The target was a bacterial ester cyclase: MSEAETTNKANSRRFFEELWNKGNLALVDELVAPRHVSHDPNNPNQAPGPEGVRQLVSLYRNAFPDLHFTIRDIVAEGDRVVTRVTASGTHQRDLPGIPATGKRAEIEGIVIVRYEDGKAAEDWVSFDFLGFMRQLGVIPKMGEVPAATTR

The starting nanobody, numbered sequentially along its chain, was: EVQLVESGGGLVQPGGSLRLSCAASGFPFDYAIMSWVRQAPGKGLEWVAVILGFITIRDYVDSVKGRFTISRDNAKKSLYLQMNSLRAEDTAVYYCARIDGASPDAGNLKMVRGQGTLVTVSS

Predicted starting complex, target first:
């Protein structure tokens, strides 16, 4: 494994373990390139660069104060690092349009990061967000409809 | 006051199409979780489709996947259900609903719905 691959892999670990798990937002400018772009269907309005990452981390850590990412696999090749993670947390504060549910969720995801000069320049994110919403109890199940009021 | 007004129901032959509309007012629509539910004659309510406002996620009951499409227009405060390849078993009163989430202690899904629009699929 090249010196660059070793460095990039270490920075992807720091991204989850220090930035996400500990909320160390000071690392964002160190880890994230100025023109960073994220391809995440679940967060399509993320601002580019370090500011977009800061906003995303702050949003989910506020709603899930016990948010924790566990790295399951991490592989580096060339300028790319692939990380498979489990994300878990308890929904204790509102997400937009979703009042706090108090429910615990645990989902899996894969992130592919392309590095330039040791910083995340571009990433592709795939998380089970439908499963996440189902665990929060906001997606109806087959045959499950509560008593409703007609207005 | 929250209002949800459905329209677009009617009589259609099997294999036909209908487009249901729902006009929403009295609440912040853009982030609301919206859904279509239906009640067939003599049966309970059945969930049909849901669309989130926070992110673009849609989901459907298995019996309508590939035939029905839920969509929304936030500028018009409107929810839609495009129903294609309709079958006799799709006959029901269709309700537009806002999903209010689950109570942390109860686990039950809460919703507010309109008066409904009747869809009849018959030869």
């Amino acid at each position: 494994m090249s010196e660059a691959e070793t460095t990039n892999k270490a920075n992807s670990r720091r991204f989850f373990e220090e930035l996400w798990n500990k909320g160390n937002l000071a690392l964002v400018d160190e880890l994230v390139a100025p023109r960073h772009v994220s391809h995440d269907p679940n967060n399509p309005n993320q601002a580019p660069g370090p500011e977009g990452v800061r906003q995303l981390v702050s949003l989910y850590r506020n709603a899930f104060p016990d948010l924790h990412f566990t790295i399951r696999d991490i592989v580096a090749e060339g300028d790319r690092v692939v990380t498979r993670v489990t994300a878990s947390g308890t929904h204790q504060r509102d997400l937009p349009g979703i009042p706090a549910t108090g429910k615990r969720a645990e989902i899996e995801g894969i992130v592919i990061v392309r590095y330039e000069d040791g910083k995340a320049a571009e990433d592709w994110v795939s998380f089970d967000f439908l499963g996440f919403m189902r665990q929060l109890g906001v997606i109806p199940k087959m045959g499950e409809v509560p008593a409703a009021t007609t207005r | 006051e929250v209002q949800l007004v459905e329209s677009g129901g009617g009589l259609v032959q099997p294999g036909g199409s209908l487009r249901l509309s729902c006009a929403a007012s009295g609440f912040p629509f853009d982030y609301a979780i919206m859904s279509w539910v239906r009640q067939a004659p003599g049966k309970g309510l059945e969930w049909v489709a849901v669309i989130l406002g926070f992110i673009t996620i849609r989901d459907y009951v298995d019996s309508v996947k590939g035939r029905f499409t839920i969509s929304r227009d936030n500028a018009k405060k409107s929810l839609y259900l495009q129903m294609n390849s309709l079958r006799a078993e799709d006959t029901a009163v269709y309700y537009c609903a806002r999903i209010d989430g689950a109570s942390p202690d109860a686990g039950n899904l809460k919703m507010v719905r309109g008066q409904g629009t009747l869809v009849t699929v018959s030869s």

All structures and binding effects here were model predictions, and experiments might show something different.

## Design 1: Y31F and F54L

The starting nanobody served as the reference, the design to beat. Its Tyr31, in CDR1, rested on target Pro96, while Phe54, in CDR2, touched target Leu59, Tyr60 and Pro96. In this binder, Y31F and F54L did not appreciably alter predicted binding, so neither was kept. Phe31 still met Pro96, suggesting that this contact needed no hydroxyl. Leu54 only grazed target Asn42 and Pro44, but new contacts elsewhere, including a hydrogen bond from binder Thr56 to the backbone of target Pro41, may have compensated.

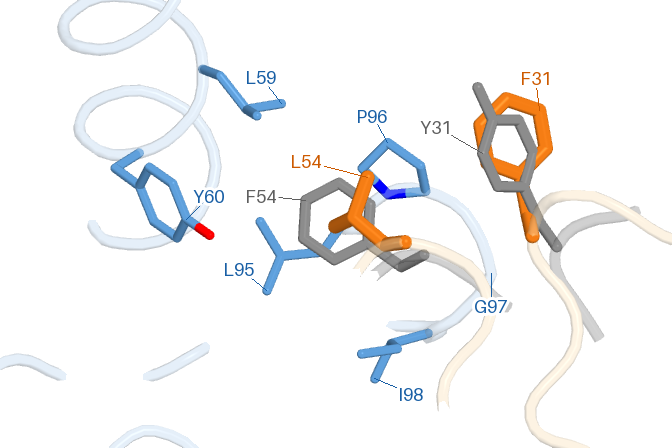
Y31F and F54L are shown with old side chains in gray, new ones in orange, and target residues, including Leu59, Tyr60 and Pro96, in blue. Throughout, dashed lines are the polar contacts of just the one model drawn; a bond that most other predictions lack is treated as absent in the text.

## Design 2: Y31R and I55S

Y31R replaced the ring lying on target Pro96, and I55S replaced a CDR2 isoleucine touching target Asn42 and Phe129. With these edits, the binder appeared in the model to bind less tightly. Arg31 merely brushed Pro96 and Gly97, Ser55 had no lasting partner, and binder Phe54 came off Pro96. Either polar replacement could have cost nonpolar packing.

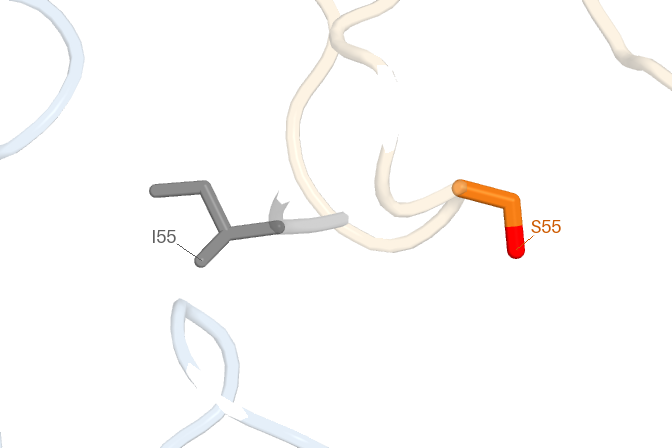
I55S is shown with the old binder laid onto the new pose and no target residue close enough to draw.

## Design 3: F54T and I55L

Next came two CDR2 neighbours: Phe54, against target Leu59, Tyr60 and Pro96, and Ile55, against target Asn42 and Phe129. With F54T and I55L, the variant's predicted affinity probably stayed level with the reference, which remained in place. Thr54 skimmed target Pro44, while Leu55 held on to Phe129. The binder shifted, and its framework Trp47 gained a backbone hydrogen bond with target Gly143, perhaps offsetting the missing ring.

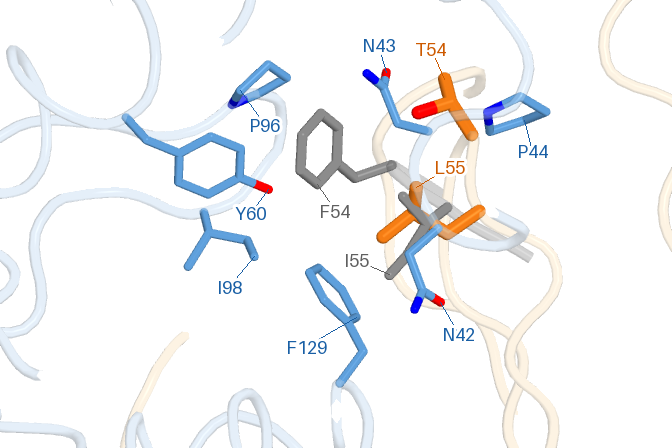
F54T and I55L are shown with target Asn42, Pro44, Tyr60, Pro96 and Phe129.

## Design 4: I55T and L109R

Binder Ile55 touched target Asn42 and Phe129, and Leu109, in CDR3, lay against target Val138, Pro140 and Pro146. Given I55T and L109R, the model expected essentially unaltered binding, and the reference stood. Thr55 retained Phe129, possibly through the methyl group that serine lacked. Arg109 left Pro140 but hydrogen-bonded to the backbone of target Gly137 and Val138, apparently an even trade.

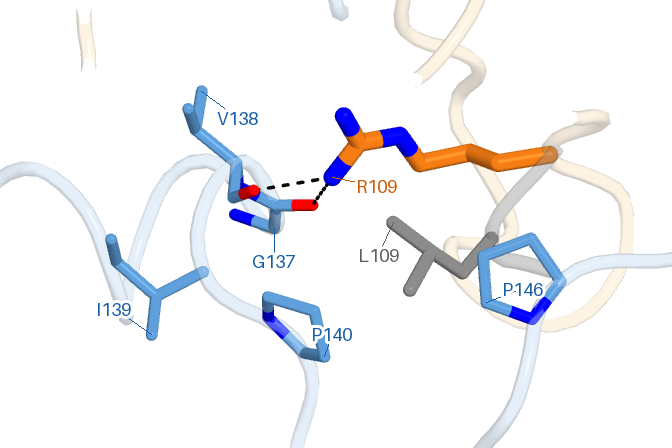
L109R is shown beside target Gly137, Val138, Pro140 and Pro146.

## Design 5: A102L and P104D

In CDR3, Ala102 touched target Gly137, and Pro104 only just reached target Thr101. The computed verdict on A102L with P104D was inconsequential, and neither went forward. Leu102 now leaned on Thr101, while Asp104 made no persistent contact. The larger side chain seemed simply to exchange one partner for another.

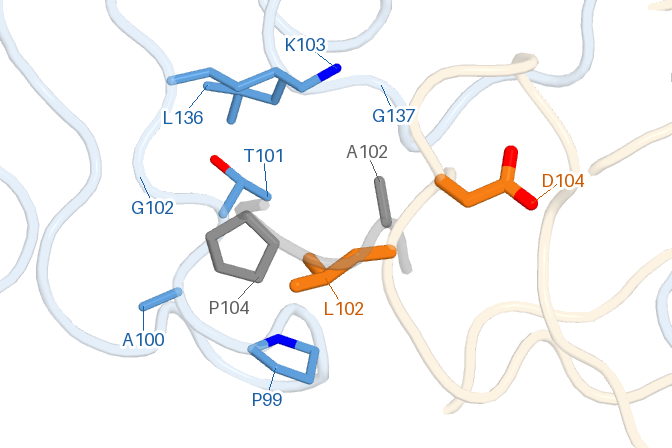
A102L and P104D are shown with target Thr101, Lys103 and Gly137.

## Design 6: V50E and V112L

V50E changed a CDR2 valine sitting against target Ile139 and Pro140, and V112L changed a CDR3 valine touching target Arg151. The variant showed far poorer predicted binding. It could not be placed reliably on the target, so its contacts were unknown. Burying a carboxylate against nonpolar residues was a plausible cause, though the two edits were not separated.

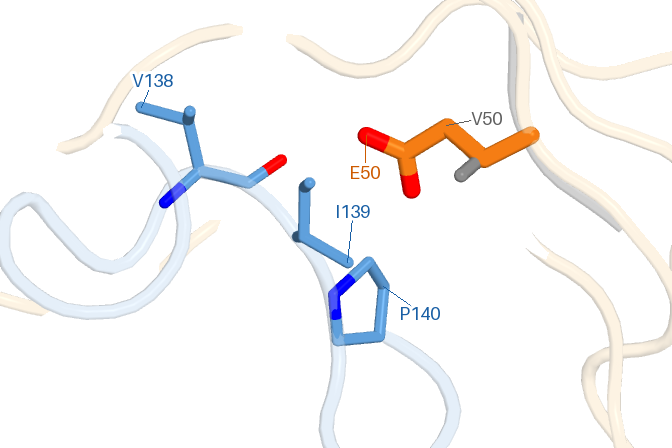
V50E is shown with target Val138, Ile139 and Pro140.

## Design 7: I33H and S103Q

Ile33, in CDR1, contacted target Ile98 and Val138, whereas Ser103, in CDR3, had no regular partner. In this binder, I33H and S103Q sharply reduced predicted binding. No trustworthy arrangement of the complex emerged. A polar imidazole may have fitted badly between two aliphatic side chains, although a contribution from Gln103 could not be excluded.

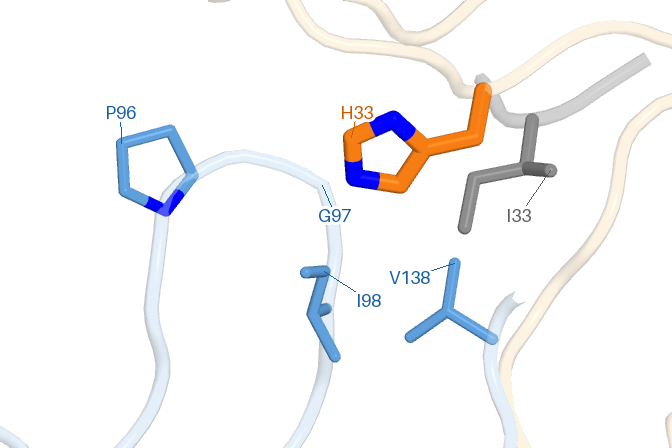
I33H is shown with target Pro96, Ile98 and Val138.

## Design 8: G107S and L109V

Both edits fell in CDR3, where Gly107 grazed target Glu144 and Leu109 met target Val138, Pro140 and Pro146. With G107S and L109V, the modelled binder appeared to bind about as tightly, leaving the reference unchanged. The shorter Val109 kept Val138 and Pro140 but lost Pro146, which Ser107 lightly touched. New backbone hydrogen bonds from framework Leu45 and Trp47 to target Val145 and Gly143 may have made up the difference.

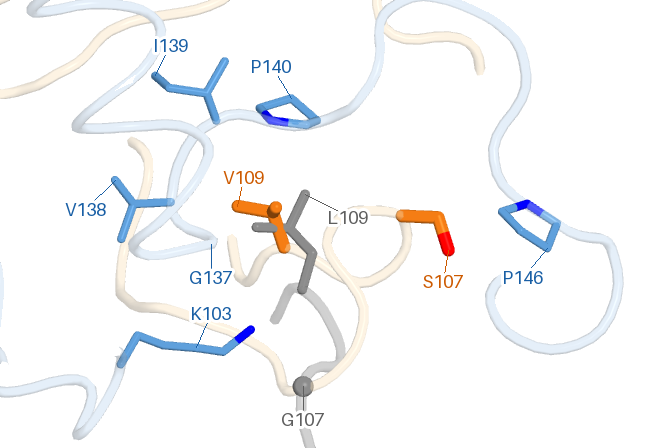
G107S and L109V are shown with target Val138, Pro140 and Pro146.

## Design 9: V50R and F54W

V50R replaced the valine on target Ile139 and Pro140, while F54W enlarged the ring on target Leu59, Tyr60 and Pro96. This variant's computed affinity probably sank far below the reference's, and its placement was too uncertain to reveal contacts. Both signs of charge at binder position 50 had now accompanied large losses, suggesting a need for a nonpolar residue, though tryptophan's bulk might also have mattered.

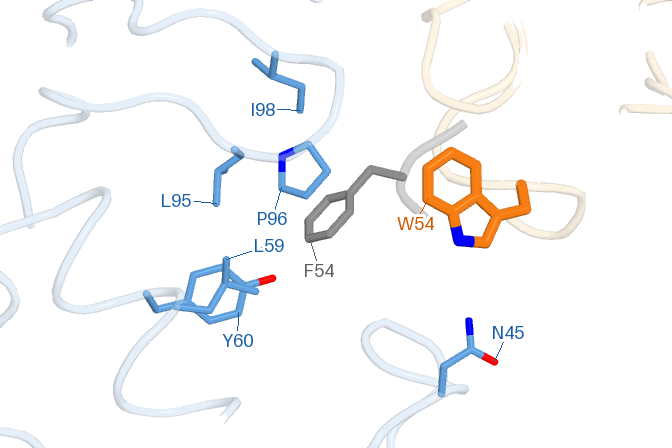
F54W is shown near target Leu59, Tyr60 and Pro96, with the variant laid onto the earlier design's pose.

## Design 10: I57V and P104G

Ile57, in CDR2, rested on Phe129 and Leu130 of a target helix, and Pro104, in CDR3, brushed target Thr101. Given I57V and P104G, the model expected improved binding, and this design became the reference. Val57 kept both helix contacts, while Gly104 had no stable partner. The binder settled differently, bringing its Ile55 onto target Met133. A smaller side chain at the helix or a more flexible CDR3 might have allowed that adjustment, but neither edit was tested alone.

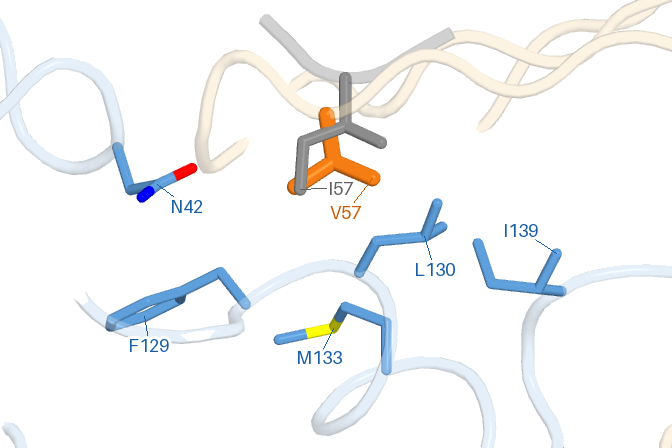
I57V is shown with target Phe129, Leu130 and Met133.

## Design 11: F54D and L109F

In the new reference, Phe54 touched target Leu59, Tyr60, Leu95 and Pro96, and Leu109 touched target Val138, Pro140 and Pro146. For F54D with L109F, the predicted verdict was strongly detrimental. Phe109 lay along target Gly137 through Pro140, but Asp54 left the hydrophobic patch, and neighbouring Ile55 lost target Asn42 and Phe129. Aspartate's preference for water may have unsettled CDR2 in a way that uncharged leucine and threonine had not.

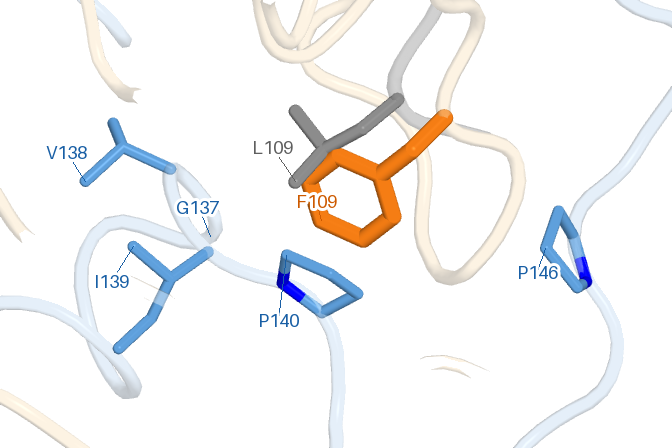
L109F is shown with target Gly137 through Pro140, and Pro146.

## Design 12: F54R and V57I

F54R replaced the same ring on target Leu59, Tyr60, Leu95 and Pro96, while V57I restored the original residue against target Phe129 and Leu130. The variant showed much poorer modelled binding. Ile57 kept its helix contacts, but Arg54 only skimmed target Pro44 and Asn45, and binder Ile55 lost target Met133. Charge again seemed ill suited to position 54, although undoing I57V may have added to the loss.

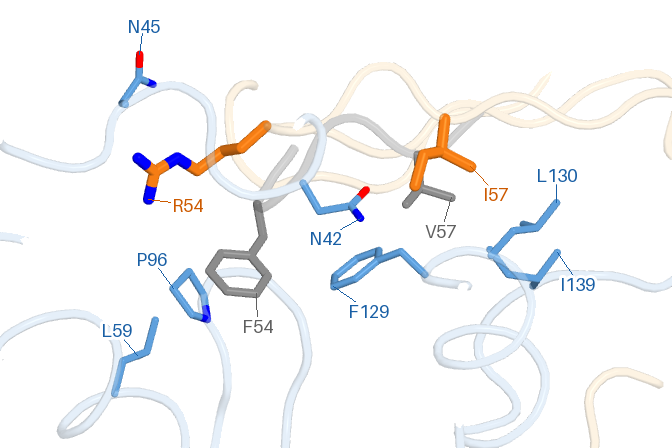
F54R and V57I are shown with target Asn45, Leu59, Pro96, Phe129 and Leu130.

## Design 13: D105Y and A106D

Neither Asp105 nor Ala106, both in CDR3, consistently touched the target. In this binder, D105Y and A106D reduced predicted binding. The new residues found no regular partners either, so their own contacts did not explain the result. Elsewhere, binder Lys65 came close to target Arg134, a possible source of repulsion.

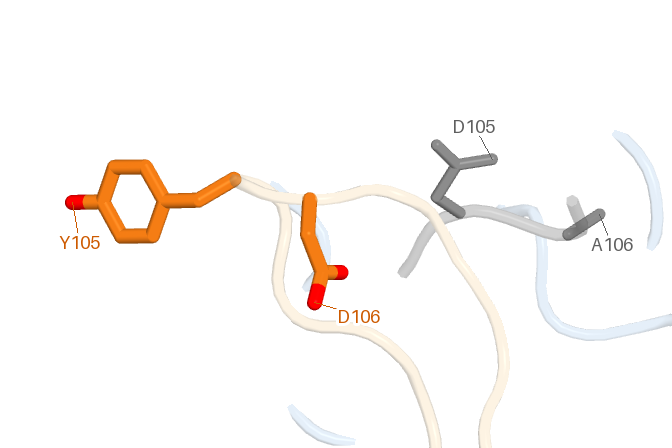
D105Y and A106D are shown with the old binder laid onto the new pose and no target residue within drawing range.

## Design 14: I55L and D59N

In CDR2, Ile55 contacted target Asn42, Phe129 and Met133, while Asp59 touched target Leu130 and formed a salt bridge with target Arg134. With I55L and D59N, the binder was predicted to hold the target far less tightly. Leu55 kept the same partners, but neutral Asn59 retained only Leu130, and binder Phe54 slipped off target Tyr60 and Leu95. Because I55L had been tolerated in design 3, the missing salt bridge was the likelier cause.

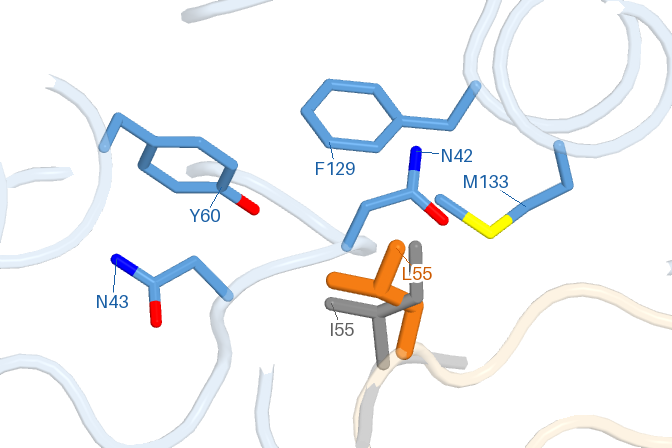
I55L is shown with target Asn42, Phe129 and Met133.

## Design 15: D59E and A106I

D59E lengthened the acidic side chain that met target Leu130 and Arg134, and A106I enlarged a CDR3 residue without a lasting contact. The variant's predicted affinity probably fell far below the reference's. Yet Glu59 kept both Leu130 and the salt bridge, and Ile106 reached target Lys103, while binder Val57 lost target Phe129. These contacts hardly explained so large a drop. The extra length may have strained the fit at the helix, or isoleucine may have disturbed CDR3.

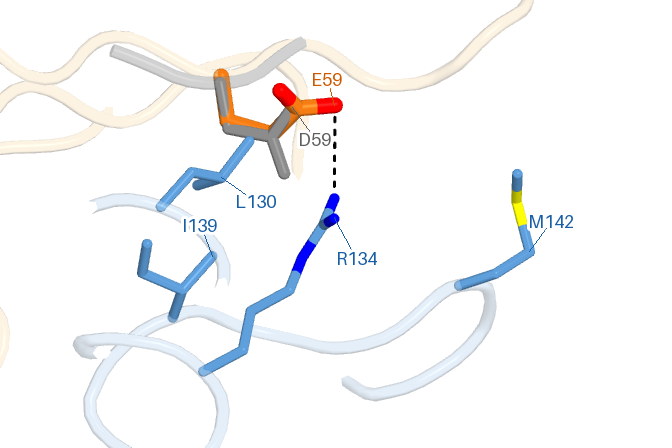
D59E is shown with target Leu130, Arg134, Ile139 and Met142.

## Design 16: V50Y and G104K

Binder Val50 sat against target Ile139 and Pro140, while Gly104 had no firm contact. Given V50Y and G104K, the model expected diminished binding. Tyr50 kept both partners and added target Met142, and Lys104 stayed unengaged. However, the binder moved, its Phe54 losing target Tyr60 and Leu95 and its Leu45 losing target Val145. The bulky ring may have gained local contact at the expense of the wider fit.

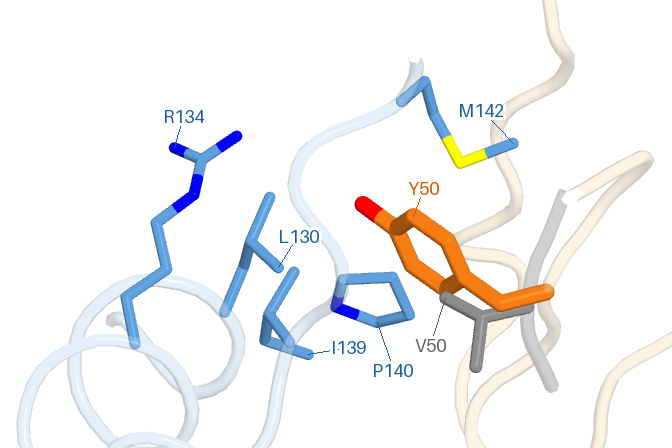
V50Y is shown with target Ile139, Pro140 and Met142.

## Design 17: I99L and M111G

In CDR3, Ile99 lightly touched target Val138, and Met111 grazed target Val145 and Thr149. The computed verdict on I99L with M111G was detrimental. Leu99 reached target Pro140, but Gly111 had no steady partner, the binder shifted, and its Leu109 lost target Val138, Pro140 and Pro146. Despite their faint contacts, one or both original residues may have helped hold CDR3 in shape.

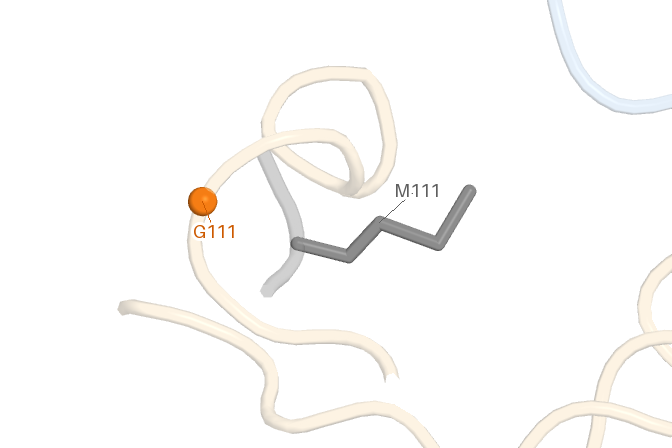
M111G is shown with the old binder laid onto the new pose and no target residue near enough to draw.

## Design 18: T56L and L109F

T56L changed a CDR2 threonine resting on target Pro44, and L109F changed the CDR3 leucine on target Val138, Pro140 and Pro146. The variant showed far better predicted binding and became the reference. Leu56 lay against target Asn42 and Pro44 and hydrogen-bonded to Asn42 through its backbone, while Phe109 covered target Gly137 through Pro140. Binder Ile55 took over target Tyr60 and Leu95 from Phe54, and framework Leu45 gained a backbone hydrogen bond with target Val145. Larger nonpolar side chains may have seated both loops better. Phe109 had made the same contacts in design 11, however, so those alone did not guarantee a gain.

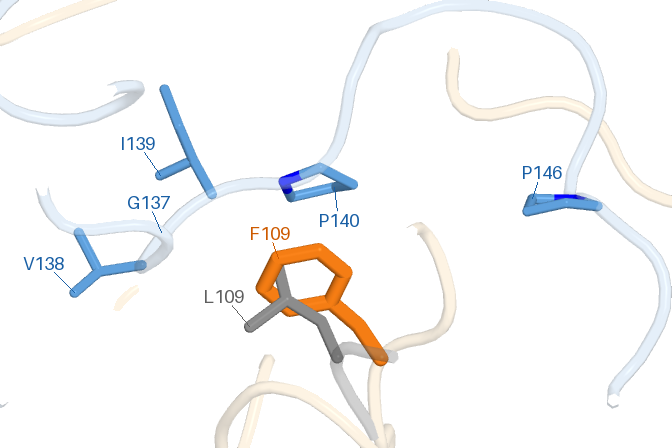
L109F is shown alongside target Gly137, Val138, Ile139, Pro140 and Pro146.

## What the predictions favored

Design 18 was the best overall, carrying T56L, I57V, P104G and L109F. Its interface was modelled with confidence, and its predicted binding was far better than the starting nanobody's.

Its sequence was: EVQLVESGGGLVQPGGSLRLSCAASGFPFDYAIMSWVRQAPGKGLEWVAVILGFILVRDYVDSVKGRFTISRDNAKKSLYLQMNSLRAEDTAVYYCARIDGASGDAGNFKMVRGQGTLVTVSS

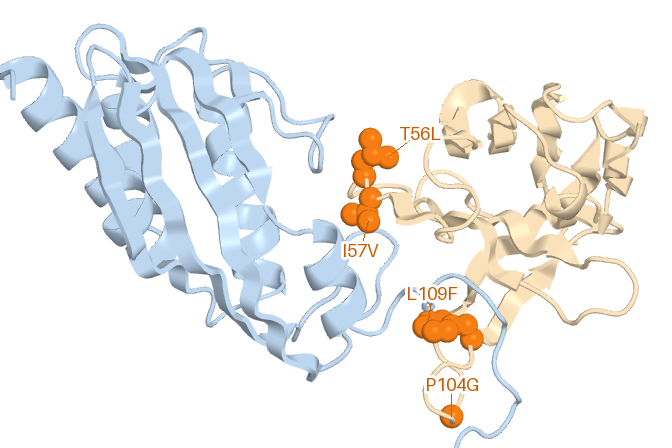
The whole complex is shown with the target in pale blue, the binder in pale orange, and T56L, I57V, P104G and L109F as orange spheres.

The predictions favored a largely nonpolar CDR2. Binder Phe54 and Ile55 shared the target patch of Leu59, Tyr60, Leu95 and Pro96, Leu56 engaged target Asn42 and Pro44, and compact Val57 fitted the target helix at Phe129, Leu130 and Met133. Beside them, binder Asp59 supplied a short acidic partner for target Arg134. Along the target loop from Gly137 to Pro146, the favored binder offered a small hydrophobic Val50, an aromatic Phe109, and backbone hydrogen bonds from framework Leu45 and Trp47.

Since the edits came in pairs, lessons about single positions remained inferences. Still, the predictions argued against charge at binder positions 50 and 54, bulk at 50, replacing Asp59 even conservatively, and glycine at 111. They also disfavored trading the binder's nonpolar packing for arginine at 31, histidine at 33 or serine at 55.